# Shaping a nanobody against Kaistella TonB

The target is the energy transducer TonB from Kaistella, possibly a single domain of it: MFAQVNDNGDQLNEVVETADKIPEFPGGIYEYQNQFVKAFRYEKFEGKGKLRTTVIFILEKDGSITDVKALGGSQLLNDESIRAVKKIKTKWIPAEINGEKVRFRLRFPFSTEIDQPIHIPLTL

The starting binder is a 115-residue nanobody: QVQLVESGGALVQPGGSLRLSCAASGFTLNALYMRWYRQAPGKEREWVAGMVVSDGSTSYEDSVKGRFTISRDDARNTVYLQMNSLKPEDTAVYYCNVIGFSNYWGQGTQVTVSS

The two are predicted to dock like this:
Amino acid sequence: MFAQVNDNGDQLNEVVETADKIPEFPGGIYEYQNQFVKAFRYEKFEGKGKLRTTVIFILEKDGSITDVKALGGSQLLNDESIRAVKKIKTKWIPAEINGEKVRFRLRFPFSTEIDQPIHIPLTL
Amino acid sequence: QVQLVESGGALVQPGGSLRLSCAASGFTLNALYMRWYRQAPGKEREWVAGMVVSDGSTSYEDSVKGRFTISRDDARNTVYLQMNSLKPEDTAVYYCNVIGFSNYWGQGTQVTVSS
Repeated sequence: MFAQVNDNGDQLNEVVETADKIPEFPGGIYEYQNQFVKAFRYEKFEGKGKLRTTVIFILEKDGSITDVKALGGSQLLNDESIRAVKKIKTKWIPAEINGEKVRFRLRFPFSTEIDQPIHIPLTL
Repeated sequence: QVQLVESGGALVQPGGSLRLSCAASGFTLNALYMRWYRQAPGKEREWVAGMVVSDGSTSYEDSVKGRFTISRDDARNTVYLQMNSLKPEDTAVYYCNVIGFSNYWGQGTQVTVSS
């Protein structure tokens, strides 16, 4: 008998990145994006130009999120993006493998440009 | 996929008015900034008007101040540009631009001001 399991020592706690049924946000991906933007405090980023980061979190079996991280942006952008995602109170529809709910790692890129209204053409 | 669709461009006589619309397709528009640009033949695209969504403050390019008004209707998920006292120099393709989760552009609507 072998008892090889992942770092948690229990295959029920395994975090996957593929599944038979992928996670869904109620109202779809655009509703997630809308709620993120509503929570995002843009004032610290005015005039900073292009903003890019990737938010990564674990989607739990009950639709809640844990272990929220952000990579690739500035410290300020990463911290604000984490805060904004945590403000989203809508629970996800969890991922499933063989009809069983599983913990799932999600990656959400966020890329935008936050400028003041200006007279200068964008292509200059 | 977010899609912006401008409408309302037309041929109009000098001194006339038009209202341009920019509708977001299939979702609630939660933008940070909403802007209008225009591009006349042979010229660079220029900023016309903008709105900061959070507080509703607006700004305008000098040549359109007092004649153009940017507004929005949350219930219709739409941004407007009211253009009054139109002049031949307002002839251009008008583009809607929305900065939100990404930087979105419409395909443009033609406004022609001519006798």

The site on the target combines a helical stretch around Tyr30 to Tyr42, a strand running through Pro109 to Asp115, and the loop beyond it. At the start, the binder's CDR1 and CDR2 loops meet the helical side, while CDR3 reaches both helix and strand. Nanobody residues are numbered sequentially, not by an antibody scheme.

Every structure and outcome here is a computational prediction, and none comes from an assay. Each variant mutates the running best, initially the starting binder, and is compared with it.

## 1. S54M and F101L

Is this pair predicted to help, hurt or make no difference? It hurts.

The binder's Ser54 in CDR2 only grazes the target's Tyr42, whereas Phe101 in CDR3 nestles against the target's Gln33, Phe36, Val37 and Phe110. The variant has no reliable pose. Leucine may fill that largely hydrophobic patch less well than a ring does, though Met54 could also be responsible.

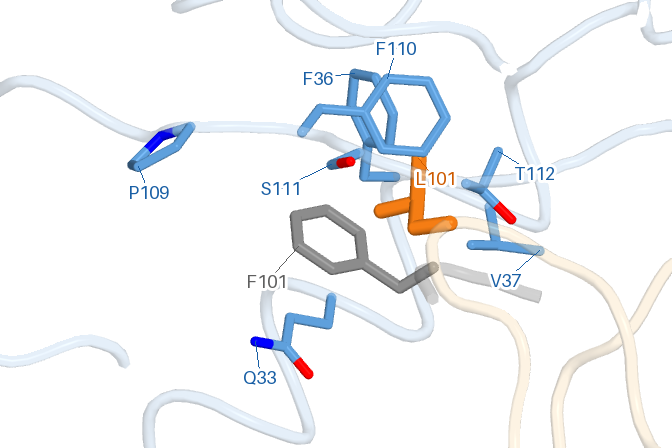
F101L, laid onto the earlier pose, near the target's Phe36, Val37 and Phe110, with old side chains gray, new ones orange and target residues blue. Here and below, any dashes link polar atoms that lie close in one sampled model; the discussion ignores those that don't recur across predictions.

## 2. V52L and G100Y

Do these mutations bring a predicted gain, a loss or a wash? A loss.

The binder's Val52 in CDR2 rests on the target's Tyr42, and Gly100 in CDR3 makes a backbone hydrogen bond to the target's Thr112. With both enlarged, the model cannot place the binder confidently. Tyrosine may crowd the backbone's approach to the strand, but the two effects cannot be separated.

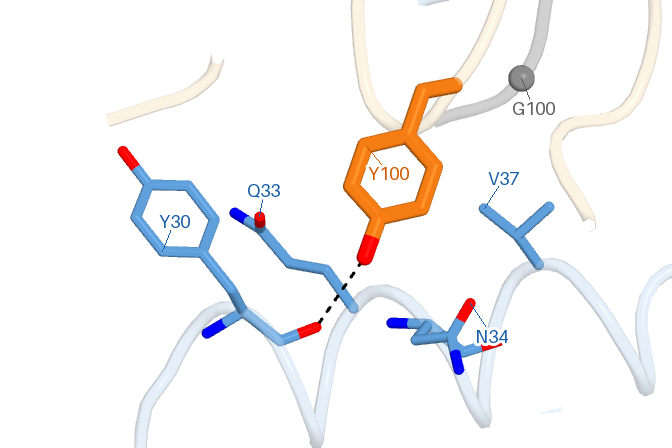
G100Y with the target's Tyr30, Gln33, Asn34 and Val37.

## 3. R35Y and S59G

Is binding predicted to be better with R35Y and S59G? No, worse.

The binder's Arg35 in CDR1 brushes the target's Asp115 and Gln116, and Ser59 in CDR2 brushes the target's Pro117. No dependable pose emerges after mutation. Such faint contacts explain little, although losing a positive charge near an aspartate could matter.

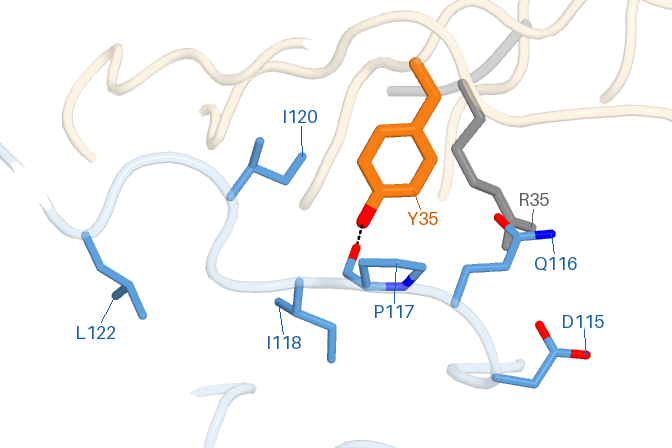
R35Y beside the target's Asp115, Gln116, Pro117 and Ile118.

## 4. L32F and N103S

Is this variant predicted to be the better binder? Yes, far better, and it becomes the running best.

In CDR1, the binder's Leu32 touches the target's Val37 and Tyr42. Phe32 keeps these and adds Phe40 and Phe110, suggesting that a broad ring suits this aromatic surface. In CDR3, Ser103 retains the hydrogen bond that Asn103 makes to the target's Glu113.

The pose also shifts. The binder's Asn30 gains hydrogen bonds to the target's Asn34 and packing against Val37, while the binder's Tyr33 leaves the target's Tyr42. The gain belongs to the pair, since neither mutation is tested alone.

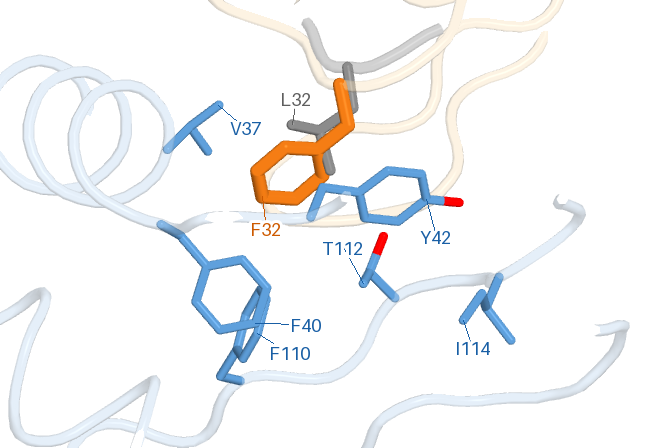
L32F among the target's Val37, Phe40, Tyr42 and Phe110.

## 5. I99T and G100K

Would you expect this pair to impair recognition of the target? In the prediction it does, severely.

The binder's Ile99 in CDR3 lies against the target's Tyr42 and Glu113, next to the backbone bond from Gly100 to the target's Thr112. The variant yields no trustworthy pose. Threonine offers less hydrophobic surface, and lysine adds a long side chain where there was none, so either could disturb the loop.

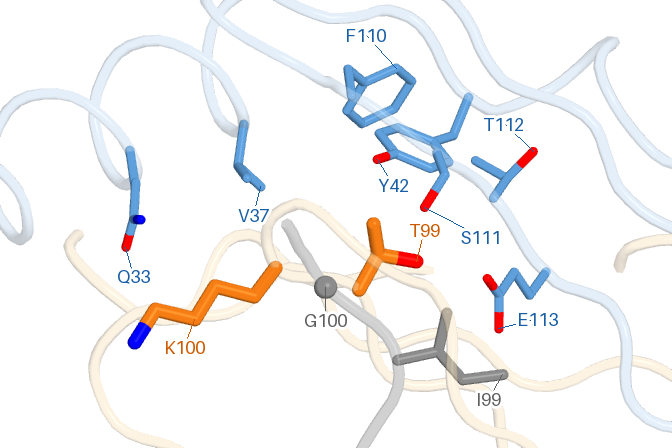
I99T and G100K near the target's Tyr42, Thr112 and Glu113.

## 6. S103L

Does S103L weaken predicted binding? Yes, greatly.

The binder's Ser103 hydrogen-bonds to the target's Glu113. Leucine is bulkier and its side chain cannot make that bond, and the model no longer settles on a pose. This lone mutation suggests that the position needs polarity, small size or both.

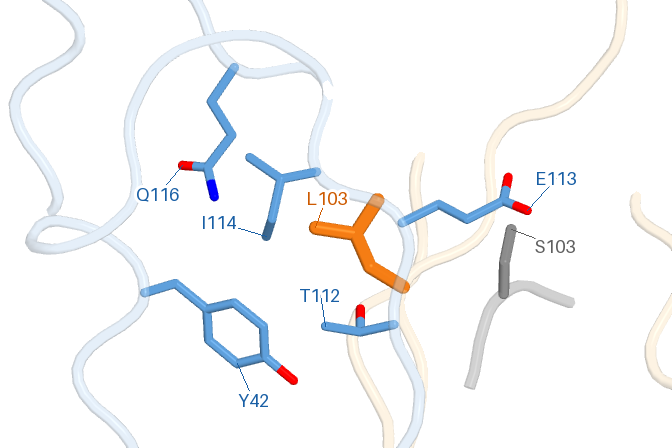
S103L near the target's Thr112, Glu113 and Ile114.

## 7. F32I and R35Q

How would you rate this pair: helpful, harmful or neutral? It is predicted to be very harmful.

In the running best, the binder's Phe32 covers the target's Val37, Phe40, Tyr42 and Phe110, and Arg35 forms salt bridges with the target's Glu113 and Asp115. The variant gives up both ring and charge, and its placement becomes uncertain. Either loss could account for the decline.

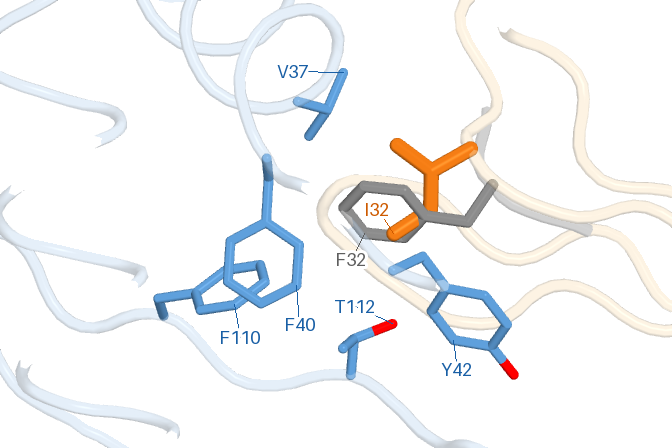
F32I among the target's Val37, Phe40, Tyr42 and Phe110.

## 8. F27E and S102Y

Gain, loss or wash for these two? The prediction is a large loss.

The binder's Phe27 in CDR1 leans on the target's Tyr30, but Glu27 finds no steady partner. In CDR3, Ser102 has a backbone bond to the target's Thr112, whereas Tyr102 packs against Ser111 instead.

The pose moves, and the binder's Arg35 loses its salt bridge to the target's Glu113. New contacts from the binder's Tyr33 to the target's Tyr42, Glu46 and Ile114 apparently fail to compensate.

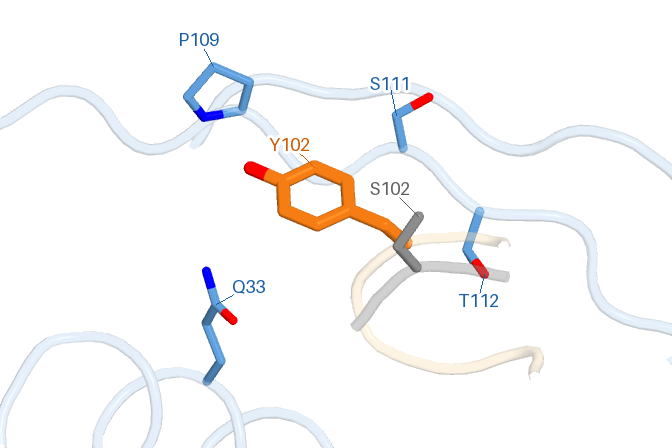
S102Y near the target's Pro109, Ser111 and Thr112.

## 9. S103W

Does the model favor binding with S103W? No, it rates it far worse.

The largest side chain replaces the small hydroxyl that links binder position 103 to the target's Glu113, and no convincing pose remains. Tryptophan can donate a hydrogen bond, so its bulk or geometry is the likelier problem.

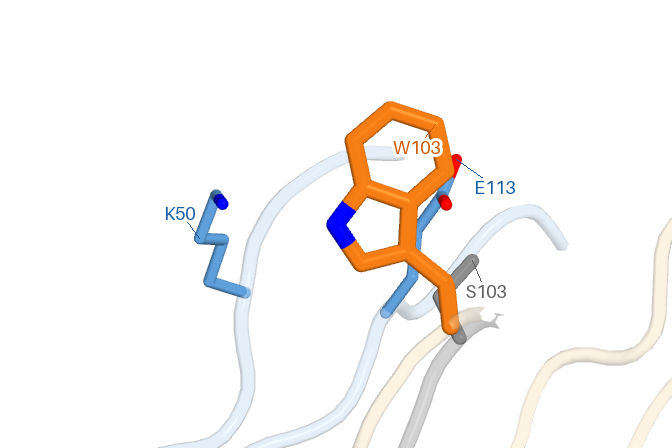
S103W, laid onto the earlier pose, with the target's Lys50 and Glu113.

## 10. T28I and N30L

Does this variant come out as the better binder? No, it is predicted to be worse.

The binder's Thr28 and Asn30, both in CDR1, hydrogen-bond to the target's Asn34. Ile28 makes no lasting contact, and Leu30 merely rests against the target's Gln33 and Asn34. As the pose shifts, the binder's Gln1, Val2 and Phe27 all leave the target's Tyr30. Despite some new packing elsewhere, this face of the helix seems to prefer polar partners.

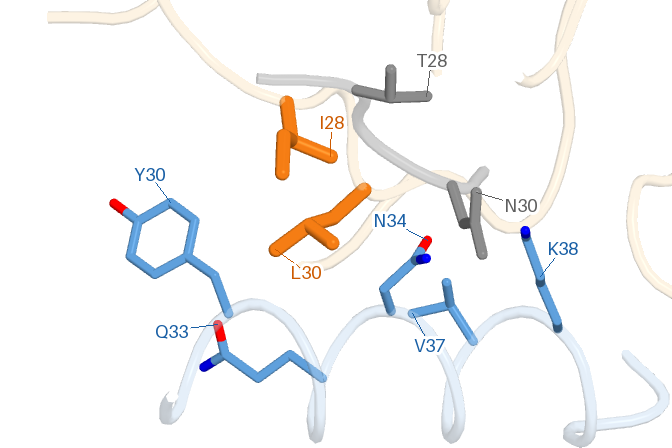
T28I and N30L along the target's Tyr30, Gln33, Asn34 and Val37.

## 11. V52I and S103Q

Suppose someone claims that these mutations impair recognition: does the prediction agree? Yes, recognition is badly impaired.

Binder position 52 stays marginal, skimming the target's Gln116 as valine and Leu122 as isoleucine. Gln103 touches the target's Glu113 without hydrogen-bonding to it. The pose shifts, costing the binder its links from Arg35 to the target's Glu113 and from Ser102 to Thr112. Glutamine may be too long for a place that accepts serine and asparagine, though Ile52 could contribute.

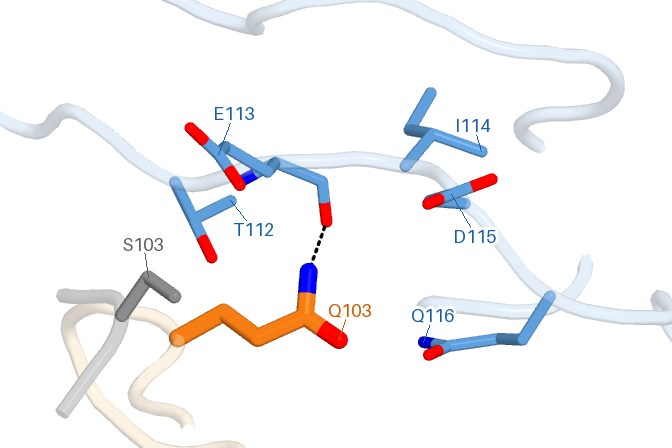
S103Q beside the target's Thr112, Glu113 and Asp115.

## 12. G100T

Does G100T weaken modelled binding? Yes, by a wide margin.

The binder's Thr100 keeps glycine's backbone bond to the target's Thr112. However, neighboring Ser102 loses its own, and the binder's Gln1 and Val2 leave the target's Tyr30. Contacts appear elsewhere, including a hydrogen bond from the binder's Ser54 to the target's Glu43, so the trade does not fully explain the drop. Given the tyrosine and lysine variants too, the loop probably needs glycine's compactness or flexibility.

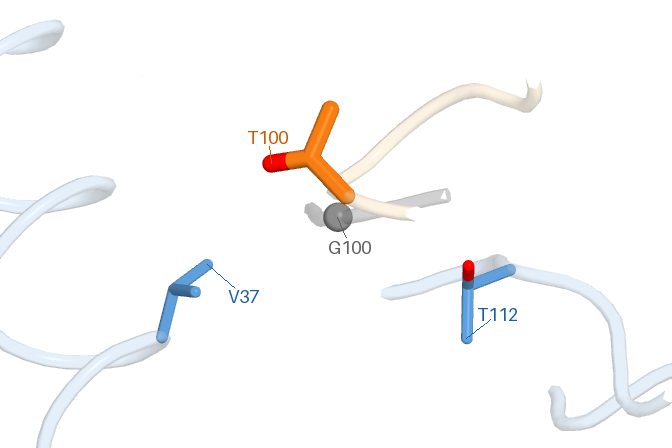
G100T with the target's Val37 and Thr112.

## 13. F32H and F101T

Do these mutations help, hurt or leave things level? They are predicted to hurt a great deal.

The binder's Phe32 and Phe101 cover adjoining hydrophobic surfaces that share the target's Val37 and Phe110. Histidine and threonine are smaller and more polar, and no pose can be assigned with confidence. Weaker packing is a plausible cause, though this variant cannot apportion it.

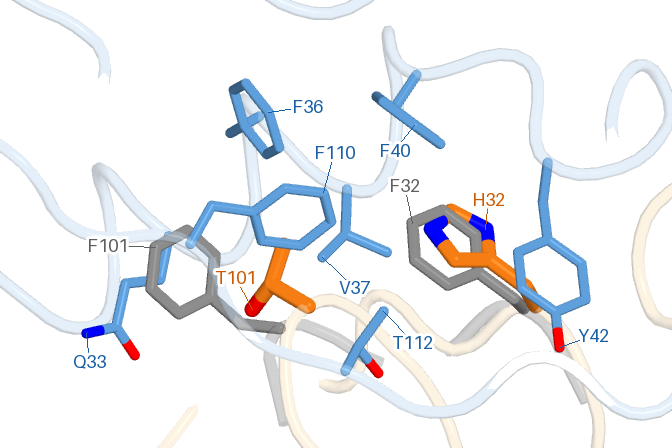
F32H and F101T, laid onto the earlier pose, near the target's Phe36, Val37, Phe40, Tyr42 and Phe110.

## 14. F101T

Is F101T alone a gain, a loss or a wash? It is a large predicted loss.

Even with the binder's Phe32 intact, taking the ring away from the target's Gln33, Phe36, Val37 and Phe110 leaves the complex without a credible pose. This isolates position 101 as important and, in line with the leucine variant, suggests that it needs a large aromatic side chain.

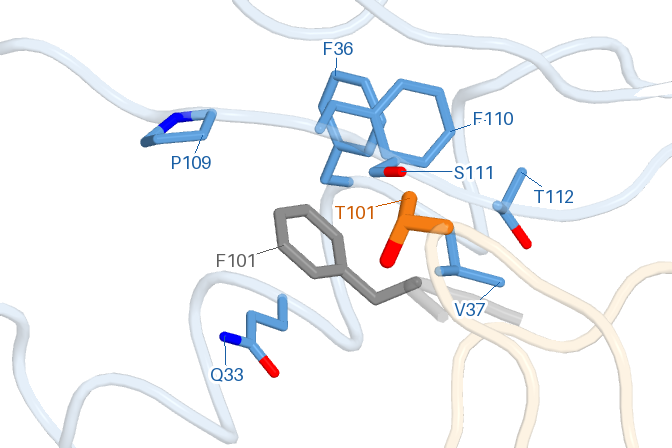
F101T, laid onto the earlier pose, beside the target's Gln33, Phe36, Val37 and Phe110.

## 15. N30T and I99K

Is the nanobody expected to bind better with this pair? No, far worse.

The binder's Thr30 keeps much of asparagine's contact but loses the bond to the backbone of the target's Asn34. Lys99 gives up isoleucine's packing on the target's Tyr42, gaining a salt bridge to Asp115 and a bond to the backbone of Glu113.

Meanwhile, the binder's Arg35 and Ser103 lose their links to the target's Glu113, and Ser102 loses its bond to Thr112. The new charge may be disrupting an established polar network.

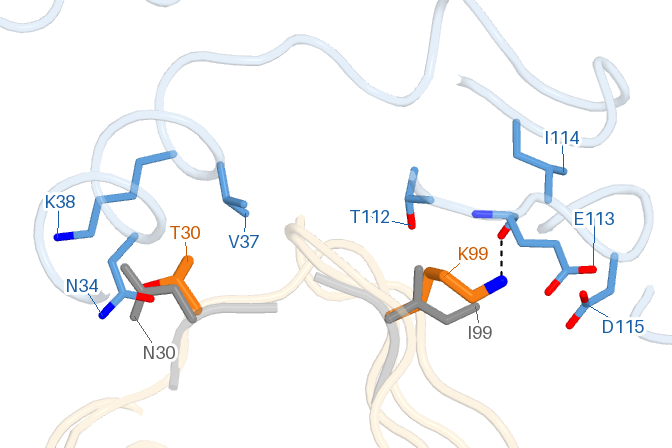
N30T and I99K with the target's Asn34, Val37, Glu113 and Asp115.

## 16. Y33L

Is the Y33L variant predicted to be the better binder? Yes, and it becomes the running best.

The binder's Tyr33 in CDR1 touches only the target's Asp115, whereas Leu33 also reaches Tyr42 and Ile118. The binder's Val52 now meets Ile118 too, although Ser102 loses its backbone bond to the target's Thr112. Several poorer variants also bring position 33 against Tyr42, so the benefit more likely comes from a compact hydrophobic side chain fitting between Tyr42 and Ile118.

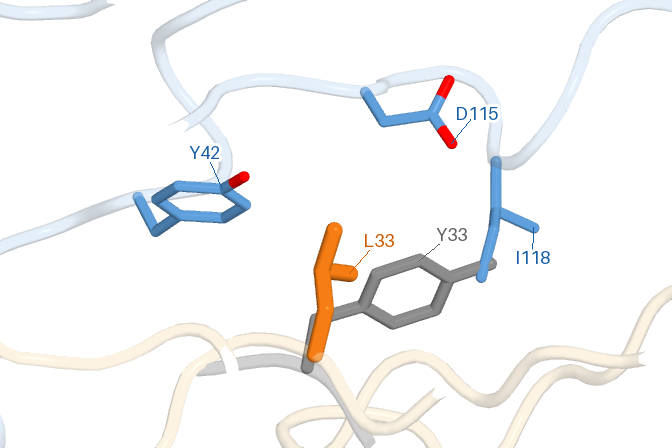
Y33L with the target's Tyr42, Asp115 and Ile118.

## The best design

The overall best carries L32F, Y33L and N103S. It has a confidently modelled interface and is predicted to bind far better than the start.

Its sequence is: QVQLVESGGALVQPGGSLRLSCAASGFTLNAFLMRWYRQAPGKEREWVAGMVVSDGSTSYEDSVKGRFTISRDDARNTVYLQMNSLKPEDTAVYYCNVIGFSSYWGQGTQVTVSS

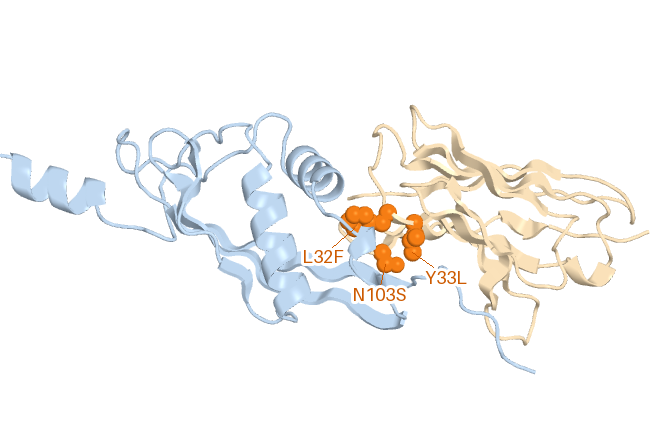
The whole final complex, with the target pale blue, the binder pale orange and side chains that differ from the start as orange spheres.

## What this target wants

The predictions favor a hydrophobic center. The binder's Phe101 meets the target's Phe36 and Phe110, Phe32 meets Val37, Phe40 and Tyr42, and Leu33 spans Tyr42 and Ile118. Support is most direct at binder positions 101 and 33, where single mutations are tested.

Along the target's strand, they favor the binder's Gly100 against Thr112, a small hydrogen-bonding side chain at 103 for Glu113, and positively charged Arg35 for Glu113 and Asp115, with hydrophobic Ile99 alongside. On the helix, they favor the binder's Phe27 against the target's Tyr30, and polar Thr28 and Asn30 against Asn34. The evidence for positions 27, 28, 30, 35 and 99 comes only from paired mutations.

The predictions argue against adding a side chain at binder position 100, bulk at 103, or smaller polar replacements for the central rings. They also discourage gaining a new contact at the expense of the network around the target's Glu113.